User: My target is a histidine kinase-, DNA gyrase B-, and HSP90-like ATPase from Bacteroidia, possibly a single domain of it. How does the starting minibinder sit on it?

Target: MVDIRMGFNLEEWYAHKLQGDVILKHVGSISPEMITHALDAVETHSQFKHQRLQTRKKLYNVFVECMQNLYHHVDPPPADLSVEGTSNFGIVIVVQDGSFFRITTGNFINRSKVSFIKDRIEQLNSLSDEEVRLLYRDILGNESISEKGGGGLGMLDIVRKTGNKLEYFLYPYDEEHVFFSLDVYIS

Starting design: MSREEVRRRLADAKRVLGPSGADLTEQEVVDFLRYLEARGIEADDLYSSATAFAWRFYKFVMKARQ

Predicted starting complex, target first:
């Protein structure tokens, strides 16, 4: 087997993403209990509570969509990071970084899914604000299509609510896994 | 609080939560909305999206069932 040299260091990535005033950090299983605890932690944090209502709504709702994406879309992690062998694994960081809030998520995806994820995000990033609004309305208005699964609107809704393109990174980790990192900024 | 609003919120919560939401009930939605009202929390504030409502609702129900 050819040894695949990895330039990516997960611990260095994590440490780098913790720069700023940390509101929430989580490394491990993404469970319903973890999600409810994370939402509470953000909602009660002083840096969140001191924001005006519109900013609090935007931040909270974008964060919830990020958590929903992790909940529904994580692949099993590499064996050396698995606690139960089959549990999901994800990383969530929320910081205030100067004048912005940044939500960072990280999860592993199988190498076979990289093209699909990249193509989907690039498609969303190619849309104008008007195209985003029209697509969102079309998906909401089509009940038969929207019944296919939870969180189908997640990344689209993030783009719609922030008005920003999705900033993402794909880091080869081993022969089967790529680490997918997503940064979302709210001001 | 209309019956249609309660039914809509339940359906959304079950969609968002998947299997975790399968046994949630309309009465539990009513109980959660009353809980929010008693705390001075408007349902359309931080819980405006179906996703946000569903996860806060789930937490409320799990605690209430303990």
């Amino acid at each position: 087997m050819v040894d695949i040299r990895m330039g990516f260091n997960l611990e260095e990535w994590y440490a780098h993403k913790l720069q700023g005033d940390v509101i929430l950090k989580h490394v491990g299983s993404i469970s319903p209990e973890m999600i409810t605890h994370a939402l509470d932690a953000v909602e009660t944090h002083s840096q969140f509570k001191h924001q005006r209502l519109q900013t609090r709504k935007k931040l909270y709702n974008v964060f919830v969509e990020c958590m929903q994406n992790l909940y529904h879309h994580v692949d099993p992690p590499p064996a050396d990071l698995s606690v139960e062998g089959t549990s999901n694994f994800g990383i969530v960081i929320v910081v205030q970084d100067g004048s912005f809030f940044r939500i960072t998520t990280g999860n592993f995806i199988n190498r076979s899914k990289v093209s699909f994820i990249k193509d989907r995000i690039e498609q969303l990033n190619s849309l104008s604000d008007e195209e985003v609004r029209l697509l969102y309305r079309d998906i909401l208005g089509n009940e038969s299509i929207s019944e296919k699964g939870g969180g189908g609107l997640g990344m689209l809704d993030i783009v719609r609510k922030t008005g920003n393109k999705l900033e993402y990174f794909l880091y080869p980790y081993d022969e089967e896994h790529v680490f997918f990192s997503l940064d979302v900024y709210i001001s | 609080m209309s019956r249609e609003e309660v039914r809509r919120r339940l359906a959304d919560a079950k969609r968002v939560l998947g299997p975790s939401g399968a046994d949630l009930t309309e009465q539990e939605v009513v109980d959660f909305l009353r809980y929010l009202e008693a705390r001075g929390i408007e349902a359309d504030d931080l819980y405006s999206s179906a996703t946000a409502f569903a996860w806060r609702f789930y937490k409320f129900v799990m605690k209430a069932r303990q």

Advisor: The binder's third helix lies against target helices, placing T51, A52, W55 and Y58 on their surface, while its R56 and K59 form salt bridges with target E43 and D40. The preceding loop reaches target K57, Y60 and N61, and the first helix offers its backbone to target Q68 and H72. All structures and binding effects here are computed predictions, not laboratory measurements. Each candidate is compared with the parent, the best design so far.

User: Binder loop residue S20 hydrogen-bonds to target Y71. Comment on whether S to A at position 20 favours or disfavours binding.

Advisor: It favours predicted binding, so this candidate becomes the parent. Alanine gives up the hydrogen bond and rests against target P32, whose nonpolar ring probably suits a methyl group. Binder Y47 also loses its hydrogen bond to target E43.

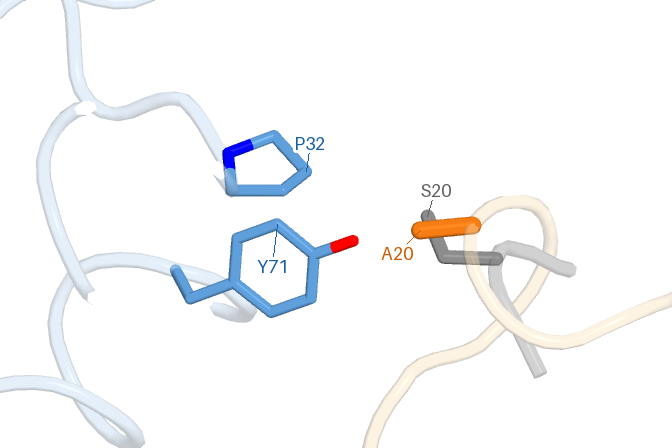
S to A at position 20 near target P32 and Y71, with the old side chain gray, the new one orange and target residues blue. Throughout, dashed lines are the polar contacts of just the one model drawn; the discussion ignores those that don't recur across predictions.

User: Would you keep S to N at position 48 together with T to D at position 51? Binder S48 hydrogen-bonds to target N61; T51 touches target V64, E65 and Q68 and hydrogen-bonds to E65.

Advisor: Drop the pair; predicted binding suffers. Binder N48 only grazes target N61, and D51 puts a negative charge beside target E65. Repulsion and lost hydrogen bonds are plausible causes, though this candidate cannot separate the replacements.

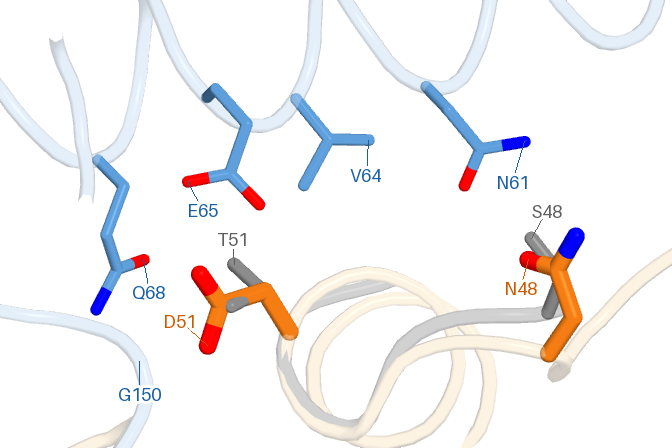
S to N at position 48 and T to D at position 51, with target N61, V64, E65 and Q68.

User: I'm thinking about Y to R at position 58 plus K to R at position 59. The tyrosine lies against target P32 and T36; the lysine touches target T36 and pairs with D40. Worth it?

Advisor: Probably not; binding is predicted to fall. Binder R59 keeps the lysine's contacts, R58 forms a salt bridge with target E33, and binder Y47 regains its bond to target E43. An exposed charge pair may not repay the lost aromatic packing, but either replacement could be responsible.

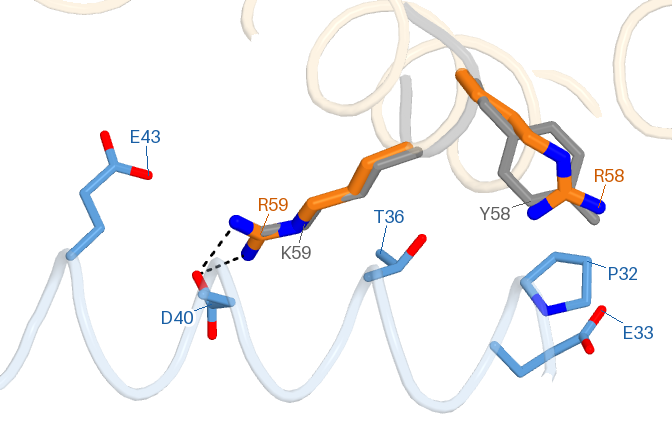
Y to R at position 58 and K to R at position 59, with target P32, E33, T36 and D40.

User: In the binder's first helix, R15 touches target E147, and L17's backbone hydrogen-bonds to target Y71. Does R to H at position 15 with L to F at position 17 favour or disfavour binding?

Advisor: It strongly disfavours binding in the prediction. Binder H15 scarcely reaches target H72, F17 keeps the backbone bond, and A20 leaves target P32. The new rings may disturb how this helix sits, though neither can be blamed alone.

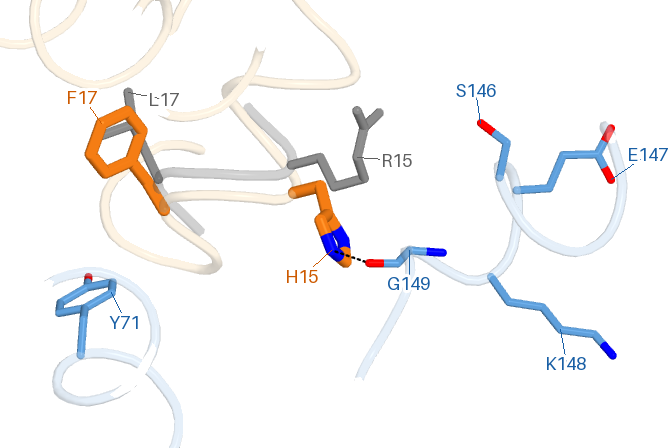
R to H at position 15 and L to F at position 17, with target Y71 and E147.

User: Binder R56 pairs with target E43 and both touches and hydrogen-bonds to target Y60. Would you keep R to V at position 56 or drop it?

Advisor: Either way; predicted binding hardly shifts, so the parent stays. Valine still touches target Y60. Binder K59 picks up the salt bridge to target E43, which may offset the arginine's loss.

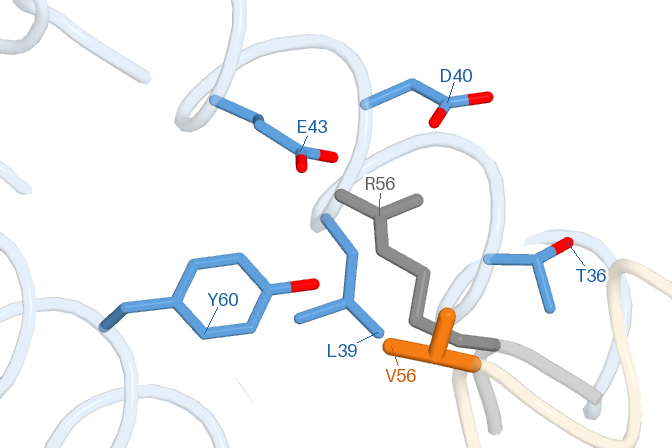
R to V at position 56, with target E43 and Y60.

User: Is V to Q at position 16 plus W to L at position 55 worth it? The valine's backbone bonds to target Q68 and H72. The tryptophan nestles among target P32, I35, L39, V64 and Y71 and hydrogen-bonds to Q68.

Advisor: Probably not; binding is predicted to fall sharply. The binder has no reliable placement, so new contacts cannot be read. Leucine may leave the tryptophan's site underfilled, but the glutamine could contribute too.

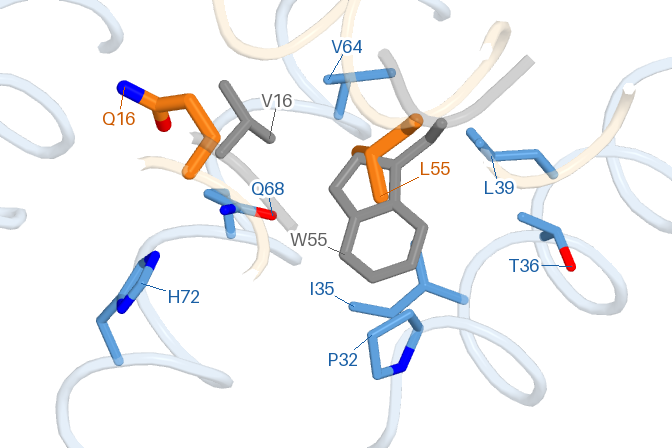
V to Q at position 16 and W to L at position 55, with target I35, V64, Q68 and H72.

User: Comment on W to M at position 55 alone, replacing that same tryptophan.

Advisor: It strongly disfavours predicted binding, again leaving the placement uncertain. Methionine is hydrophobic, but it lacks the broad ring and the NH that bonds to target Q68, so hydrophobicity alone seems insufficient.

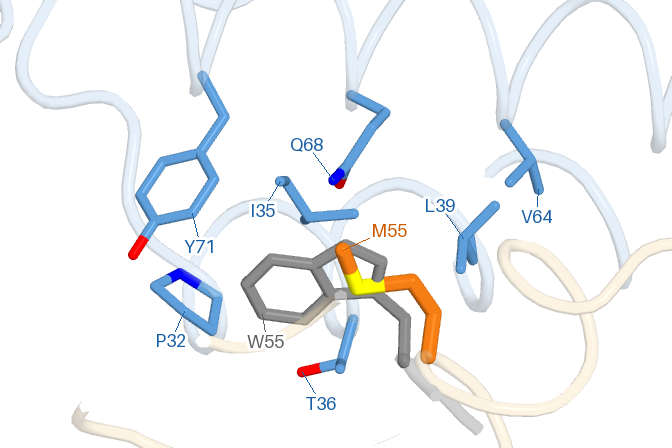
W to M at position 55, with target P32, I35, V64, Q68 and Y71.

User: Keep or drop K to Y at position 59? The lysine touches target T36 and forms a salt bridge with D40.

Advisor: Either way; computed binding is about level, and the parent keeps lysine. Tyrosine lies against both target residues without the salt bridge, while binder Y47 regains its bond to target E43. The charge appears dispensable here.

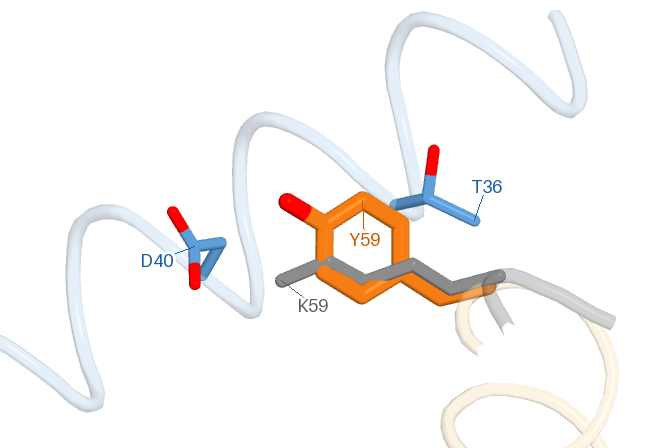
K to Y at position 59, with target T36 and D40.

User: I'm thinking about W to V at position 55, where the ring spans target P32, I35, L39, V64 and Y71. Worth it?

Advisor: Probably not; a large loss of binding is predicted, with no dependable pose. Valine is probably far too short to cover that surface, and its side chain cannot hydrogen-bond to target Q68.

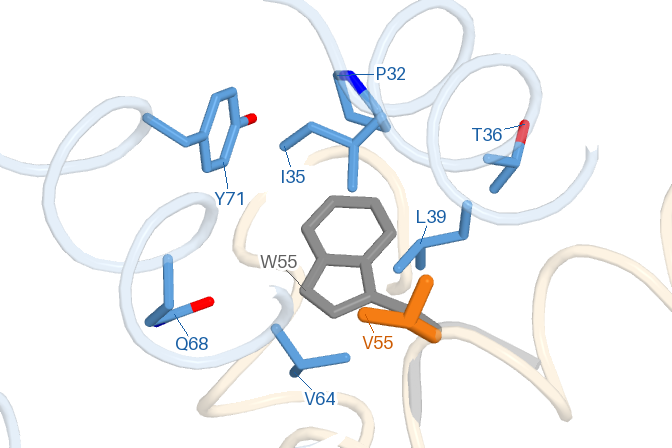
W to V at position 55, with target P32, I35, L39, V64 and Y71.

User: Binder F60, in the third helix, has no steady target contact. Does F to W at position 60 favour or disfavour binding?

Advisor: It is predicted to do neither, so F60 stays. Binder W55 gains contact with target T36, but the new ring has no lasting partner on the target, which likely explains the indifference.

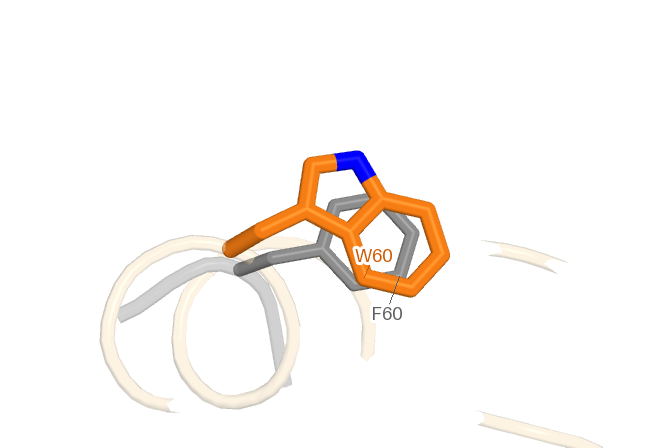
F to W at position 60, with no target residue close enough to draw.

User: Would you keep L to Q at position 46 with A to T at position 52? The leucine lies against target E43, R56, K57 and Y60; the alanine only brushes target Y60, N61 and V64.

Advisor: Keep both; predicted binding improves, making this the parent. Binder T52 settles against target Y60 and N61 and hydrogen-bonds to N61. Binder Q46 hardly reaches the target, but its neighbour Y47 now engages target Q54 and K57. The gain could come from threonine's closer fit, the rearranged loop contacts, or both.

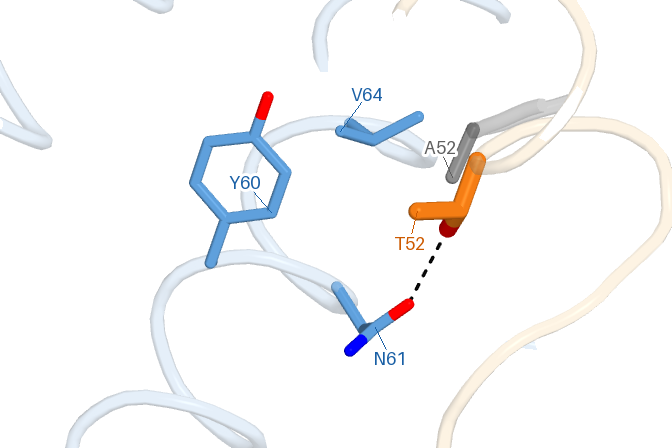
A to T at position 52, with target Y60, N61 and V64.

User: In this parent, binder R56 only rests against target Y60. Is R to T at position 56 worth it?

Advisor: Probably, yes. A gain in binding is predicted, and the replacement joins the parent. Threonine hydrogen-bonds to target Y60. Binder Y47 trades target Q54 for Y60, and the backbones of binder Q46 and S48 bond to target N61. Similarly sized valine made no difference, which suggests the hydroxyl matters, although that was in another parent.

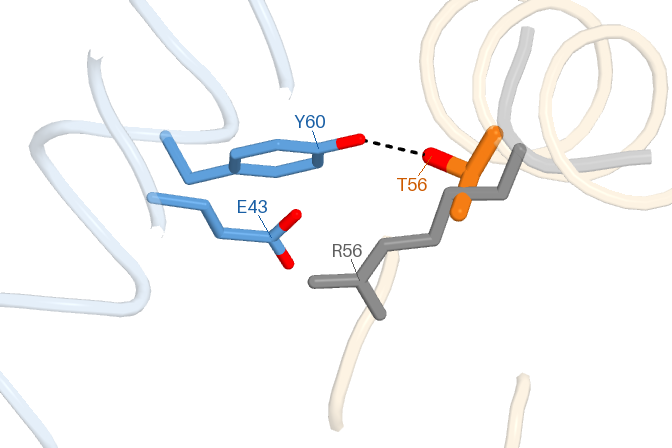
R to T at position 56, with target E43 and Y60.

User: Comment on R to F at position 15 with Q to M at position 46. The arginine grazes target E147; the glutamine touches target K57 and bonds through its backbone to N61.

Advisor: The pair neither favours nor disfavours modelled binding, so the parent stands. Binder F15 lies against target I145, S146, G149 and G150, while binder M46 keeps the glutamine's contacts. The contacts don't explain why the added packing brings no gain.

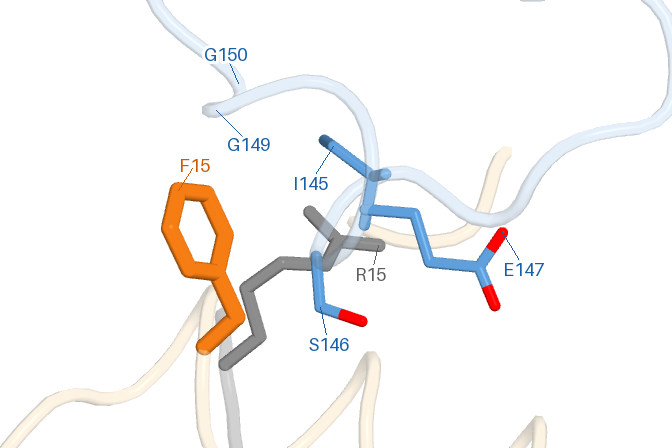
R to F at position 15, with target I145, S146, E147, G149 and G150.

User: Keep or drop L to Y at position 17? The leucine meets target Y71 through a backbone hydrogen bond.

Advisor: Drop it; predicted binding suffers badly, and no trustworthy pose emerges. The candidate with phenylalanine here also fared badly, so an aromatic ring may upset the binder's own packing and displace that backbone.

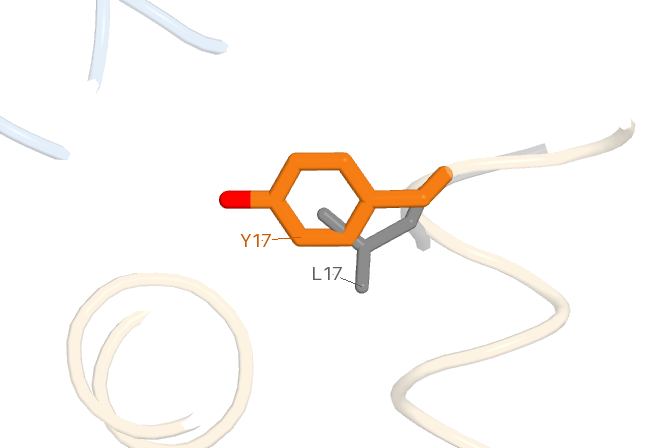
L to Y at position 17, laid onto the parent's pose, with no target residue close enough to draw.

User: Binder S48 now hydrogen-bonds to target N61 and K161, with a backbone bond to N61 too. Is S to N at position 48 worth it alone?

Advisor: Not for binding; no change is expected, and serine stays. Asparagine touches target N61 and K161 and bonds through its backbone to N61 and R160. Binder S49 takes over the bond to target K161, perhaps compensating. This points to binder D51 as the earlier pair's problem, though the parent has since changed.

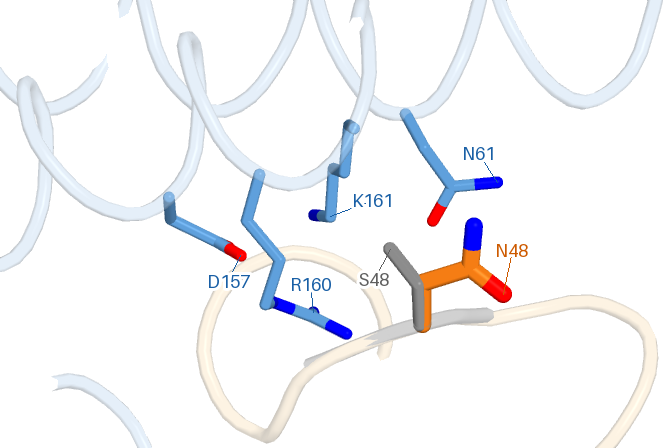
S to N at position 48, with target N61, R160 and K161.

User: Does V to N at position 16 favour or disfavour binding? The valine's backbone bonds to target Q68 and H72.

Advisor: It does neither in the prediction, so valine remains. Asparagine keeps those bonds and adds a side-chain bond to target Q68, which may merely repay the cost of shedding water from its amide.

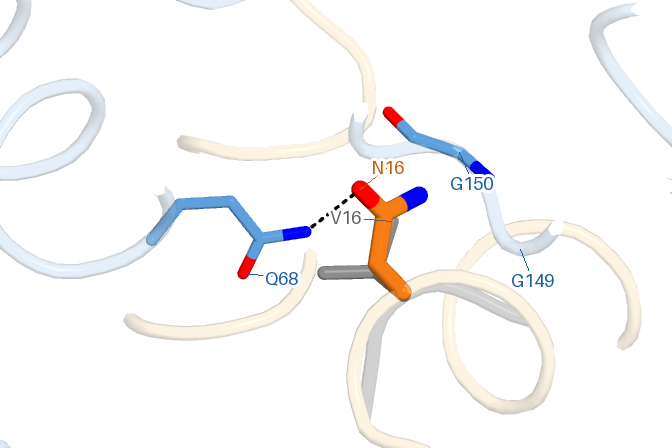
V to N at position 16, with target Q68, G149 and G150.

User: Would you keep W to Y at position 55? The tryptophan currently touches target P32, I35, V64 and Y71 and hydrogen-bonds to Q68.

Advisor: Drop it; binding is expected to suffer. Tyrosine keeps target P32, I35, V64 and the Q68 bond, but loses Y71. Binder V16 and L17 also lose their backbone bonds to target Q68 and Y71, respectively. The smaller ring seems only a partial substitute.

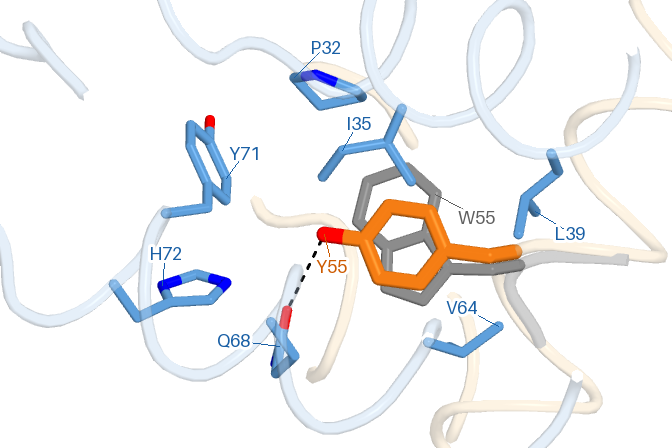
W to Y at position 55, with target P32, I35, V64, Q68 and Y71.

User: Which design comes out best, and what does this target want from a binder?

Advisor: The best design is: MSREEVRRRLADAKRVLGPAGADLTEQEVVDFLRYLEARGIEADDQYSSATTFAWTFYKFVMKARQ

It carries S to A at position 20, L to Q at position 46, A to T at position 52 and R to T at position 56. Its predicted binding is far better than the start's, and its interface is confidently modelled.

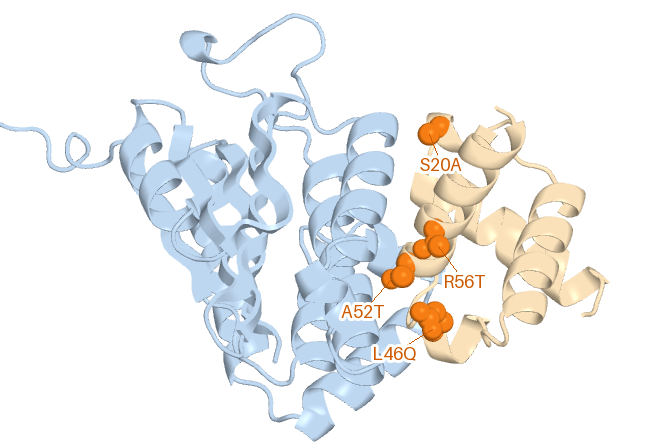
The final complex, with the target pale blue, the binder pale orange and side chains that differ from the start as orange spheres.

Above all, the predictions favour tryptophan at binder position 55, covering target P32, I35, V64 and Y71 while hydrogen-bonding to Q68. They favour threonine at 56, bonding to target Y60, and threonine at 52, bonding to target N61, though the latter's benefit is only seen alongside glutamine at 46. Small, nonpolar alanine at 20 suits target P32. Binder positions 16, 17, 46 and 48 supply backbone hydrogen bonds, while the side chains at 16, 48, 59 and 60 allow some latitude.

The predictions argue against smaller side chains at 55 and aromatic rings in place of leucine at 17. More tentatively, since these come from paired replacements, they favour keeping tyrosine at 58 and avoiding a negative charge at 51, beside target E65.